Client: The target is a DUF2188 domain-containing protein from Caulobacterales, possibly just one domain of it: MALLISVAPTGDGWAVSSDVLENDLTFERGGRAEAAARSLAGRWAEKGANAEVRIFLKDGALAGRILHPAYGRPEVLAG

The starting binder is a nanobody: DVQLQASGGGSVQAGGSLRLSCVASQNISLFDSIGWYRQVPGSQRERVALISRRRIKYAGSVEGRFTISRDNAKNSIYLQMNNLKPEDSAVYYCRAIGERFYWGQGTQVTVSS

Where do they meet?

Consultant: At target strands bearing Leu4, Ser6 and Phe56, an acidic stretch from Asp19 to Asp24, and the loop around Gly60. Numbering is sequential along each chain, without an antibody scheme. All structures and binding effects here are model predictions, not experimental findings.

Client: What does lysine in place of the binder's Arg55, in CDR2, do?

Consultant: The candidate is about as likely to bind as the start, by the model. Arginine's salt bridge to target Glu22 gives way to lysine packing on target Asp19 and hydrogen bonding to its backbone, apparently an even trade.

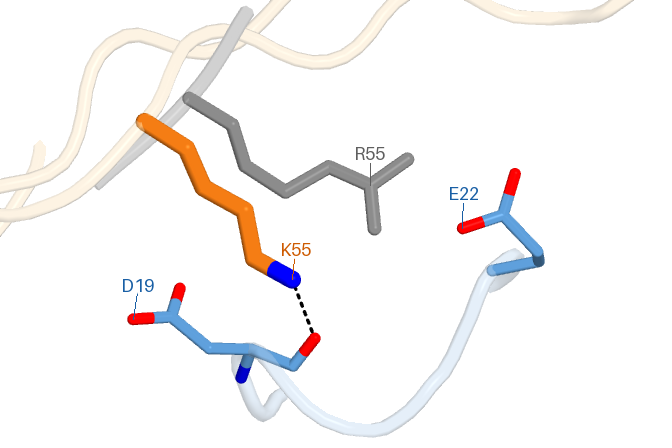
Lysine in place of Arg55 near target Asp19 and Glu22, with the old side chain gray, the new orange and the target blue. Each close-up shows one of several predicted models, with close polar atoms joined by dashes; the discussion ignores those that don't recur across predictions.

Client: And glutamate in place of Arg100, in CDR3?

Consultant: Predicted binding becomes less likely. Arginine hydrogen bonds to the target's Asp59 backbone and rests on Gly60 and Ala61. Glutamate cannot donate that bond and may repel Asp59, though it yields no reliable structure to inspect.

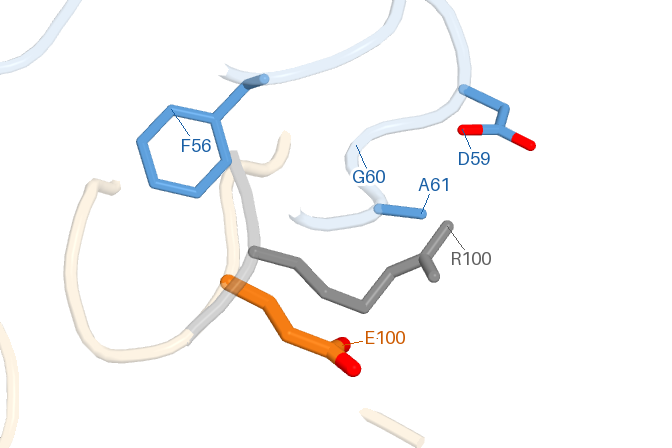
Glutamate in place of Arg100, with target Asp59, Gly60 and Ala61.

Client: What about tyrosine in place of Ile97 with aspartate in place of Phe101, both in CDR3?

Consultant: The model sees no real change. Position 97 moves from target Ser6 and Phe56 to Leu4 and Ser6. Aspartate covers less of the target than the ring but still touches Phe56 and keeps the backbone hydrogen bond with Gly60, which needs no particular side chain.

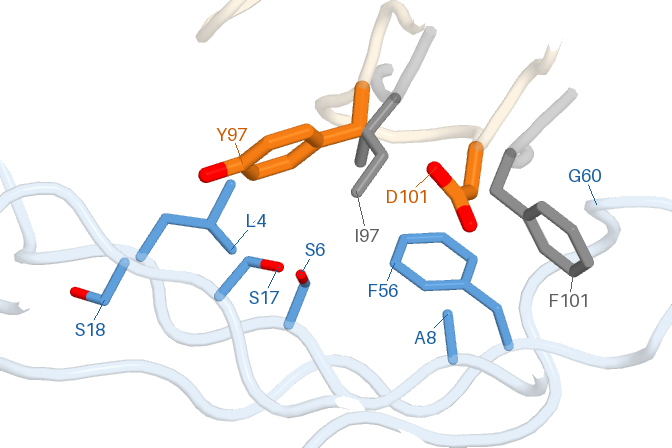
Tyrosine in place of Ile97 and aspartate in place of Phe101, with target Leu4, Ser6, Phe56 and Gly60.

Client: How does isoleucine in place of Arg55 fare?

Consultant: It is about as likely to bind, by the model. Isoleucine lies against target Asp19 and forgoes the Glu22 salt bridge, suggesting that positive charge is dispensable here.

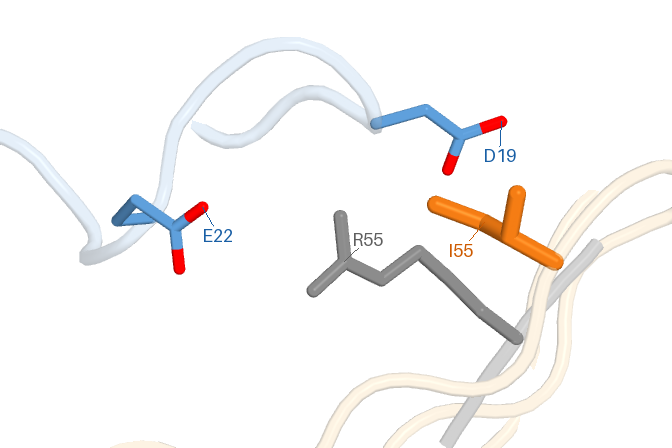
Isoleucine in place of Arg55, with target Asp19 and Glu22.

Client: And glutamate in place of Asp32, in CDR1?

Consultant: The predicted chance of binding holds steady. The longer acid gives up the salt bridge to the target's Arg54 and leans on its Leu4, so that bridge seems replaceable.

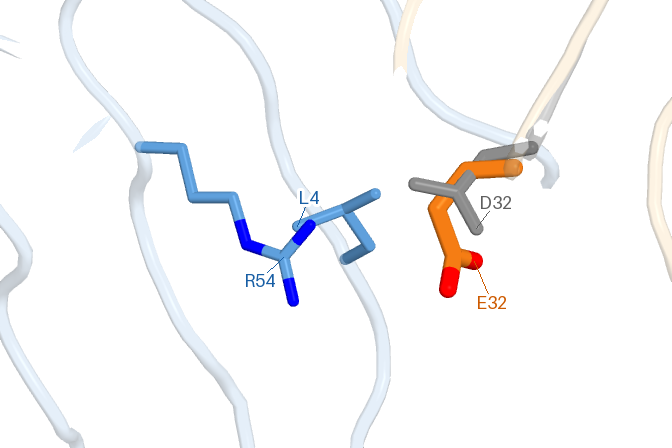
Glutamate in place of Asp32, with target Leu4 and Arg54.

Client: Suppose CDR3 takes asparagine in place of Arg95 and arginine in place of Gly98?

Consultant: That candidate is less likely to bind, by the model. Originally, Arg95 hydrogen bonds to target Ser17, while Gly98 grazes target Arg54 and Phe56. A bulky positive group might crowd or repel that arginine, but the new arrangement is uncertain and neither substitution is isolated.

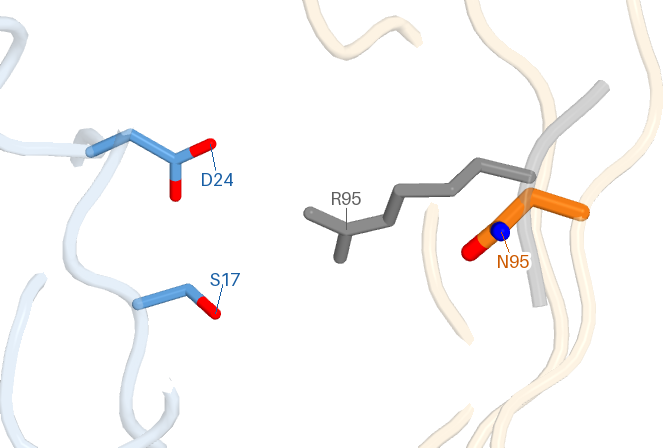
Asparagine in place of Arg95, with target Ser17 and Asp24.

Client: What of alanine in place of Ser52, in CDR2, with isoleucine in place of Arg100?

Consultant: The model makes binding less likely. Neither new side chain can supply the old hydrogen bonds, Ser52's to target Asp19 and Arg100's to the target's Asp59 backbone. No dependable pose emerges, and either substitution could be responsible.

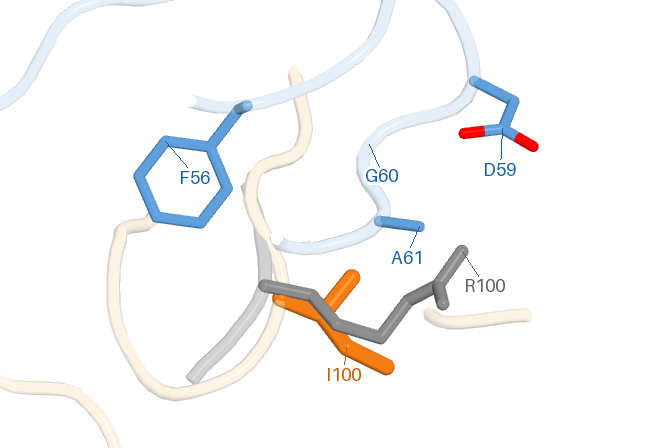
Isoleucine in place of Arg100, with target Asp59, Gly60 and Ala61.

Client: And leucine in place of Ile97?

Consultant: Binding is about equally likely in the prediction. Leucine leaves target Ser6 but stays on Phe56, whose ring plausibly suits either greasy isomer.

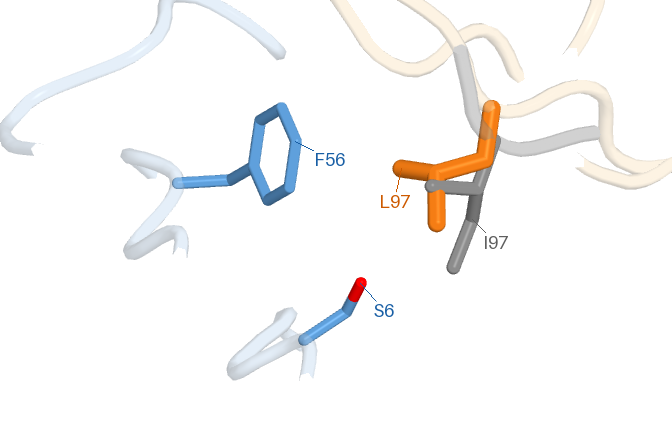
Leucine in place of Ile97, with target Ser6 and Phe56.

Client: What happens with asparagine in place of the binder's own Arg54, in CDR2?

Consultant: The modelled likelihood of binding barely moves. Arginine packs against target Asp19, whereas asparagine finds no lasting partner. The binder's Arg53 now reaches target Met1 and Ala2, perhaps compensating.

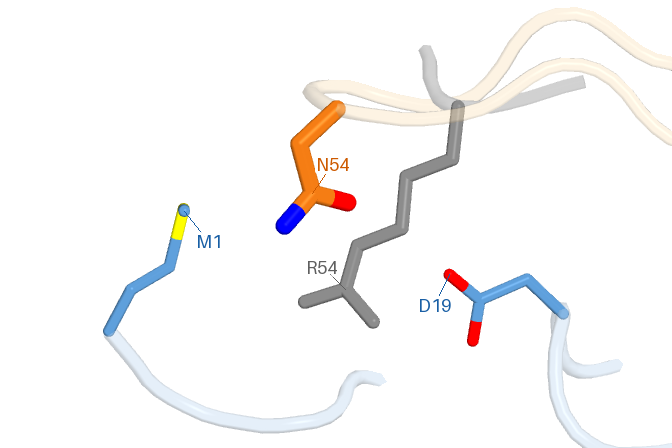
Asparagine in place of binder Arg54, with target Met1 and Asp19.

Client: How about phenylalanine in place of both Lys57, in CDR2, and Arg100?

Consultant: This pair is as likely to bind as the start, by the model. Position 57 swaps hydrogen bonds to the target backbone at Ser18, Asp19 and Leu21 for packing on Glu22. Phe100 loses the bond to target Asp59 yet still covers Gly60 and Ala61, so a flat ring may suffice there.

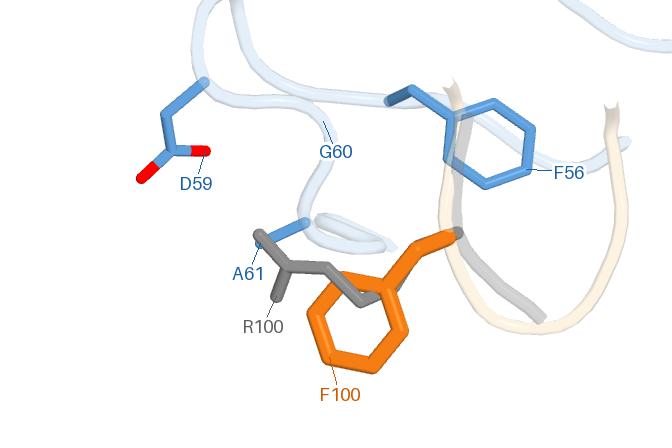
Phenylalanine in place of Arg100, with target Asp59, Gly60 and Ala61.

Client: And lysine in place of Ser52 with asparagine in place of Phe101?

Consultant: Together they are predicted to make binding less likely. Serine's bond to target Asp19 and the ring's packing around target Ala8 and Phe56 are both at stake. With no trustworthy structure, the cause stays open.

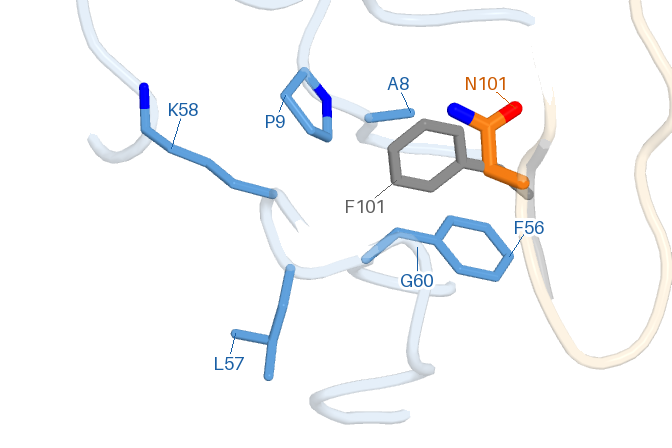
Asparagine in place of Phe101, with target Ala8, Phe56 and Gly60.

Client: What about asparagine in place of Ser52 with histidine in place of Arg100?

Consultant: By the model, this candidate is less likely to bind. Both newcomers can donate hydrogen bonds, as the originals do to target Asp19 and Asp59, yet the binder cannot be placed with confidence. Donor chemistry alone seems insufficient.

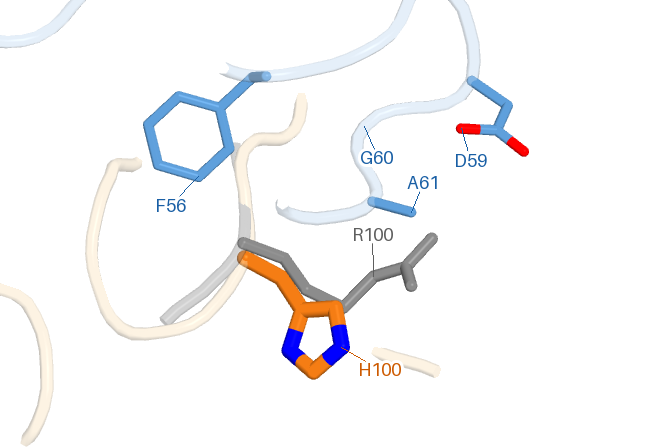
Histidine in place of Arg100, with target Asp59, Gly60 and Ala61.

Client: And serine in place of Arg95?

Consultant: Its predicted prospects of binding are essentially unchanged. The short side chain loses the hydrogen bond to target Ser17. That tolerance hints that Arg98 caused the earlier pair's decline, though serine and asparagine may behave differently.

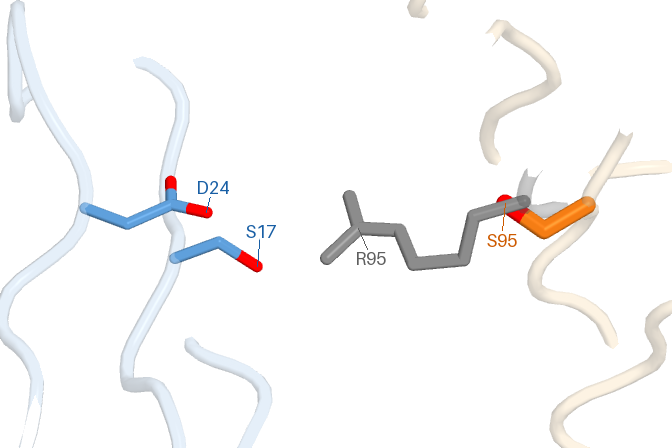
Serine in place of Arg95, with target Ser17 and Asp24.

Client: What does valine in place of Asp32 with histidine in place of Ser52 give?

Consultant: A candidate neither more nor less likely to bind, by the model. Valine trades the salt bridge with target Arg54 for nonpolar contact with Leu4. Histidine replaces serine's hydrogen bond with packing on target Leu4 and Asp19, which may offset the lost polar contacts.

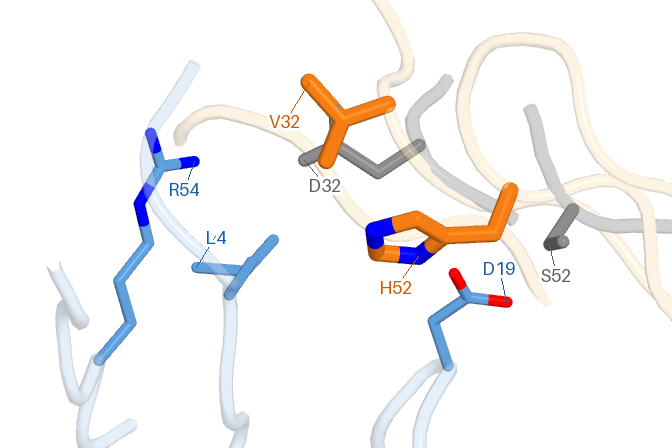
Valine in place of Asp32 and histidine in place of Ser52, with target Leu4, Asp19 and Arg54.

Client: And tyrosine in place of Ser52 with phenylalanine in place of Ile97?

Consultant: The predicted odds of binding stay level. Tyrosine exchanges the hydrogen bond to target Asp19 for one to Leu4's backbone, packing against both residues. Phe97 adds target Ala8 to isoleucine's Ser6 and Phe56. There seems to be room for rings, but no net reward.

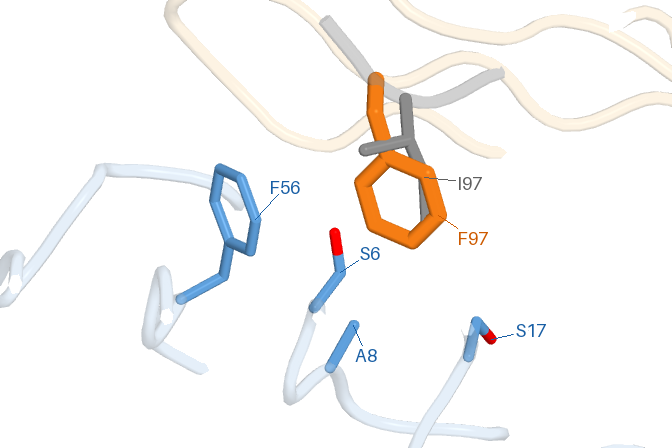
Phenylalanine in place of Ile97, with target Ser6, Ala8 and Phe56.

Client: What about leucine in place of Phe101?

Consultant: It is more likely to bind, by the model, and becomes the running best. Leucine keeps target Ala8, Phe56 and Gly60, backbone bond included, while releasing Pro9 and Lys58. A smaller hydrophobic group may fit more comfortably, but the contacts alone do not explain the gain.

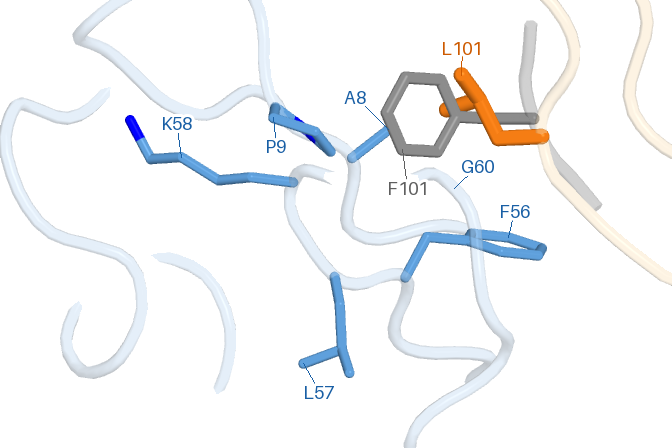
Leucine in place of Phe101, with target Ala8, Pro9, Phe56 and Gly60.

Client: On that design, what do phenylalanine in place of Arg53 and glycine in place of Arg55 do in CDR2?

Consultant: They make binding far more likely, by the model, and join Leu101 in the running best. Arg53 has no stable partner, whereas Phe53 settles on the target's nonpolar Met1 and Ala2. Glycine surrenders arginine's contacts with target Asp19 and Glu22, and Leu101 withdraws from target Ala8. New hydrophobic packing and a more flexible loop could each help; their contributions cannot be separated.

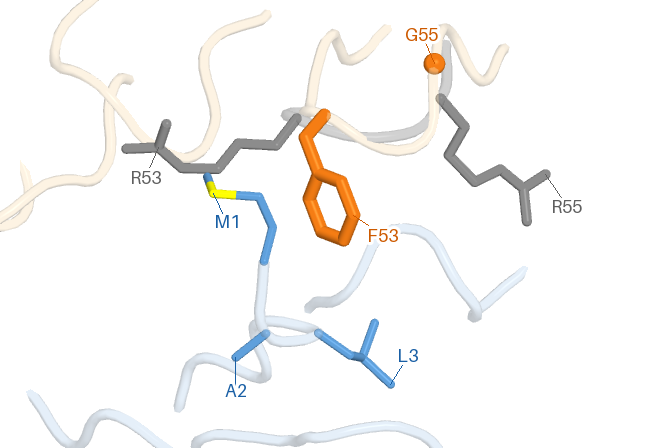
Phenylalanine in place of Arg53 and glycine in place of Arg55, with the old binder laid onto the new pose, near target Met1, Ala2 and Leu3.

Client: And now phenylalanine in place of Leu101?

Consultant: That is far less likely to bind than the running best, by the model, so leucine stays. The ring keeps leucine's Phe56 contact and Gly60 backbone bond and adds packing on target Ala8 and Gly60. The contacts leave the drop unexplained, but leucine beats phenylalanine in both backgrounds.

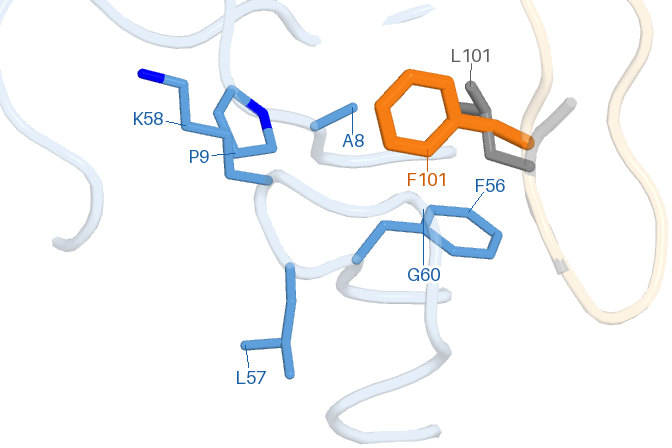
Phenylalanine in place of Leu101, with target Ala8, Phe56 and Gly60.

Client: Which design comes out best overall?

Consultant: The one with Phe53, Gly55 and Leu101. It is far more likely to bind than the start, by the model, although its predicted interface is only moderately confident: DVQLQASGGGSVQAGGSLRLSCVASQNISLFDSIGWYRQVPGSQRERVALISFRGIKYAGSVEGRFTISRDNAKNSIYLQMNNLKPEDSAVYYCRAIGERLYWGQGTQVTVSS

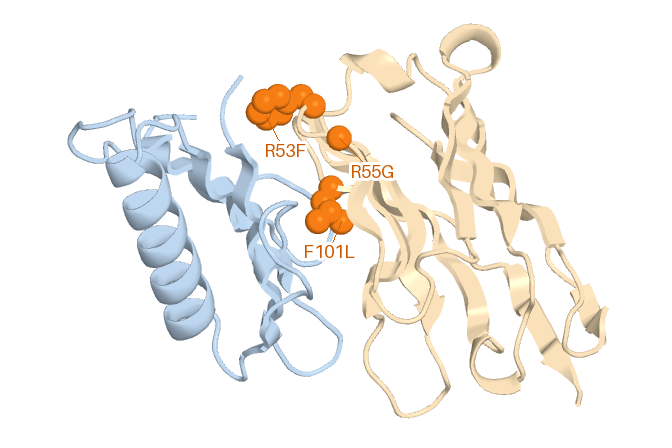
The final complex, with the target pale blue, the binder pale orange and the side chains that differ from the start as orange spheres.

Client: So what does this target want from a binder?

Consultant: The predictions favor hydrophobic contact on either side of a polar patch. Against target Phe56, they favor leucine at binder position 101, its backbone bonded to Gly60, and accept several hydrophobic or aromatic residues at 97. At target Met1 and Ala2, they favor Phe53, paired with Gly55.

In the final design, the binder's Tyr37, Arg47, Ser52 and Arg54 offer hydrogen bonds or positive charge to the target stretch from Ser18 to Asp24, while its Arg100 lies over target Gly60 and Ala61. The starting salt bridges from binder positions 32 and 55 look optional.

The predictions disfavor glutamate at 100 and phenylalanine at 101. Arginine at 98, asparagine at 95 or 101, isoleucine or histidine at 100, and alanine, lysine or asparagine at 52 also warrant caution, though each appears only within an unfavorable pair.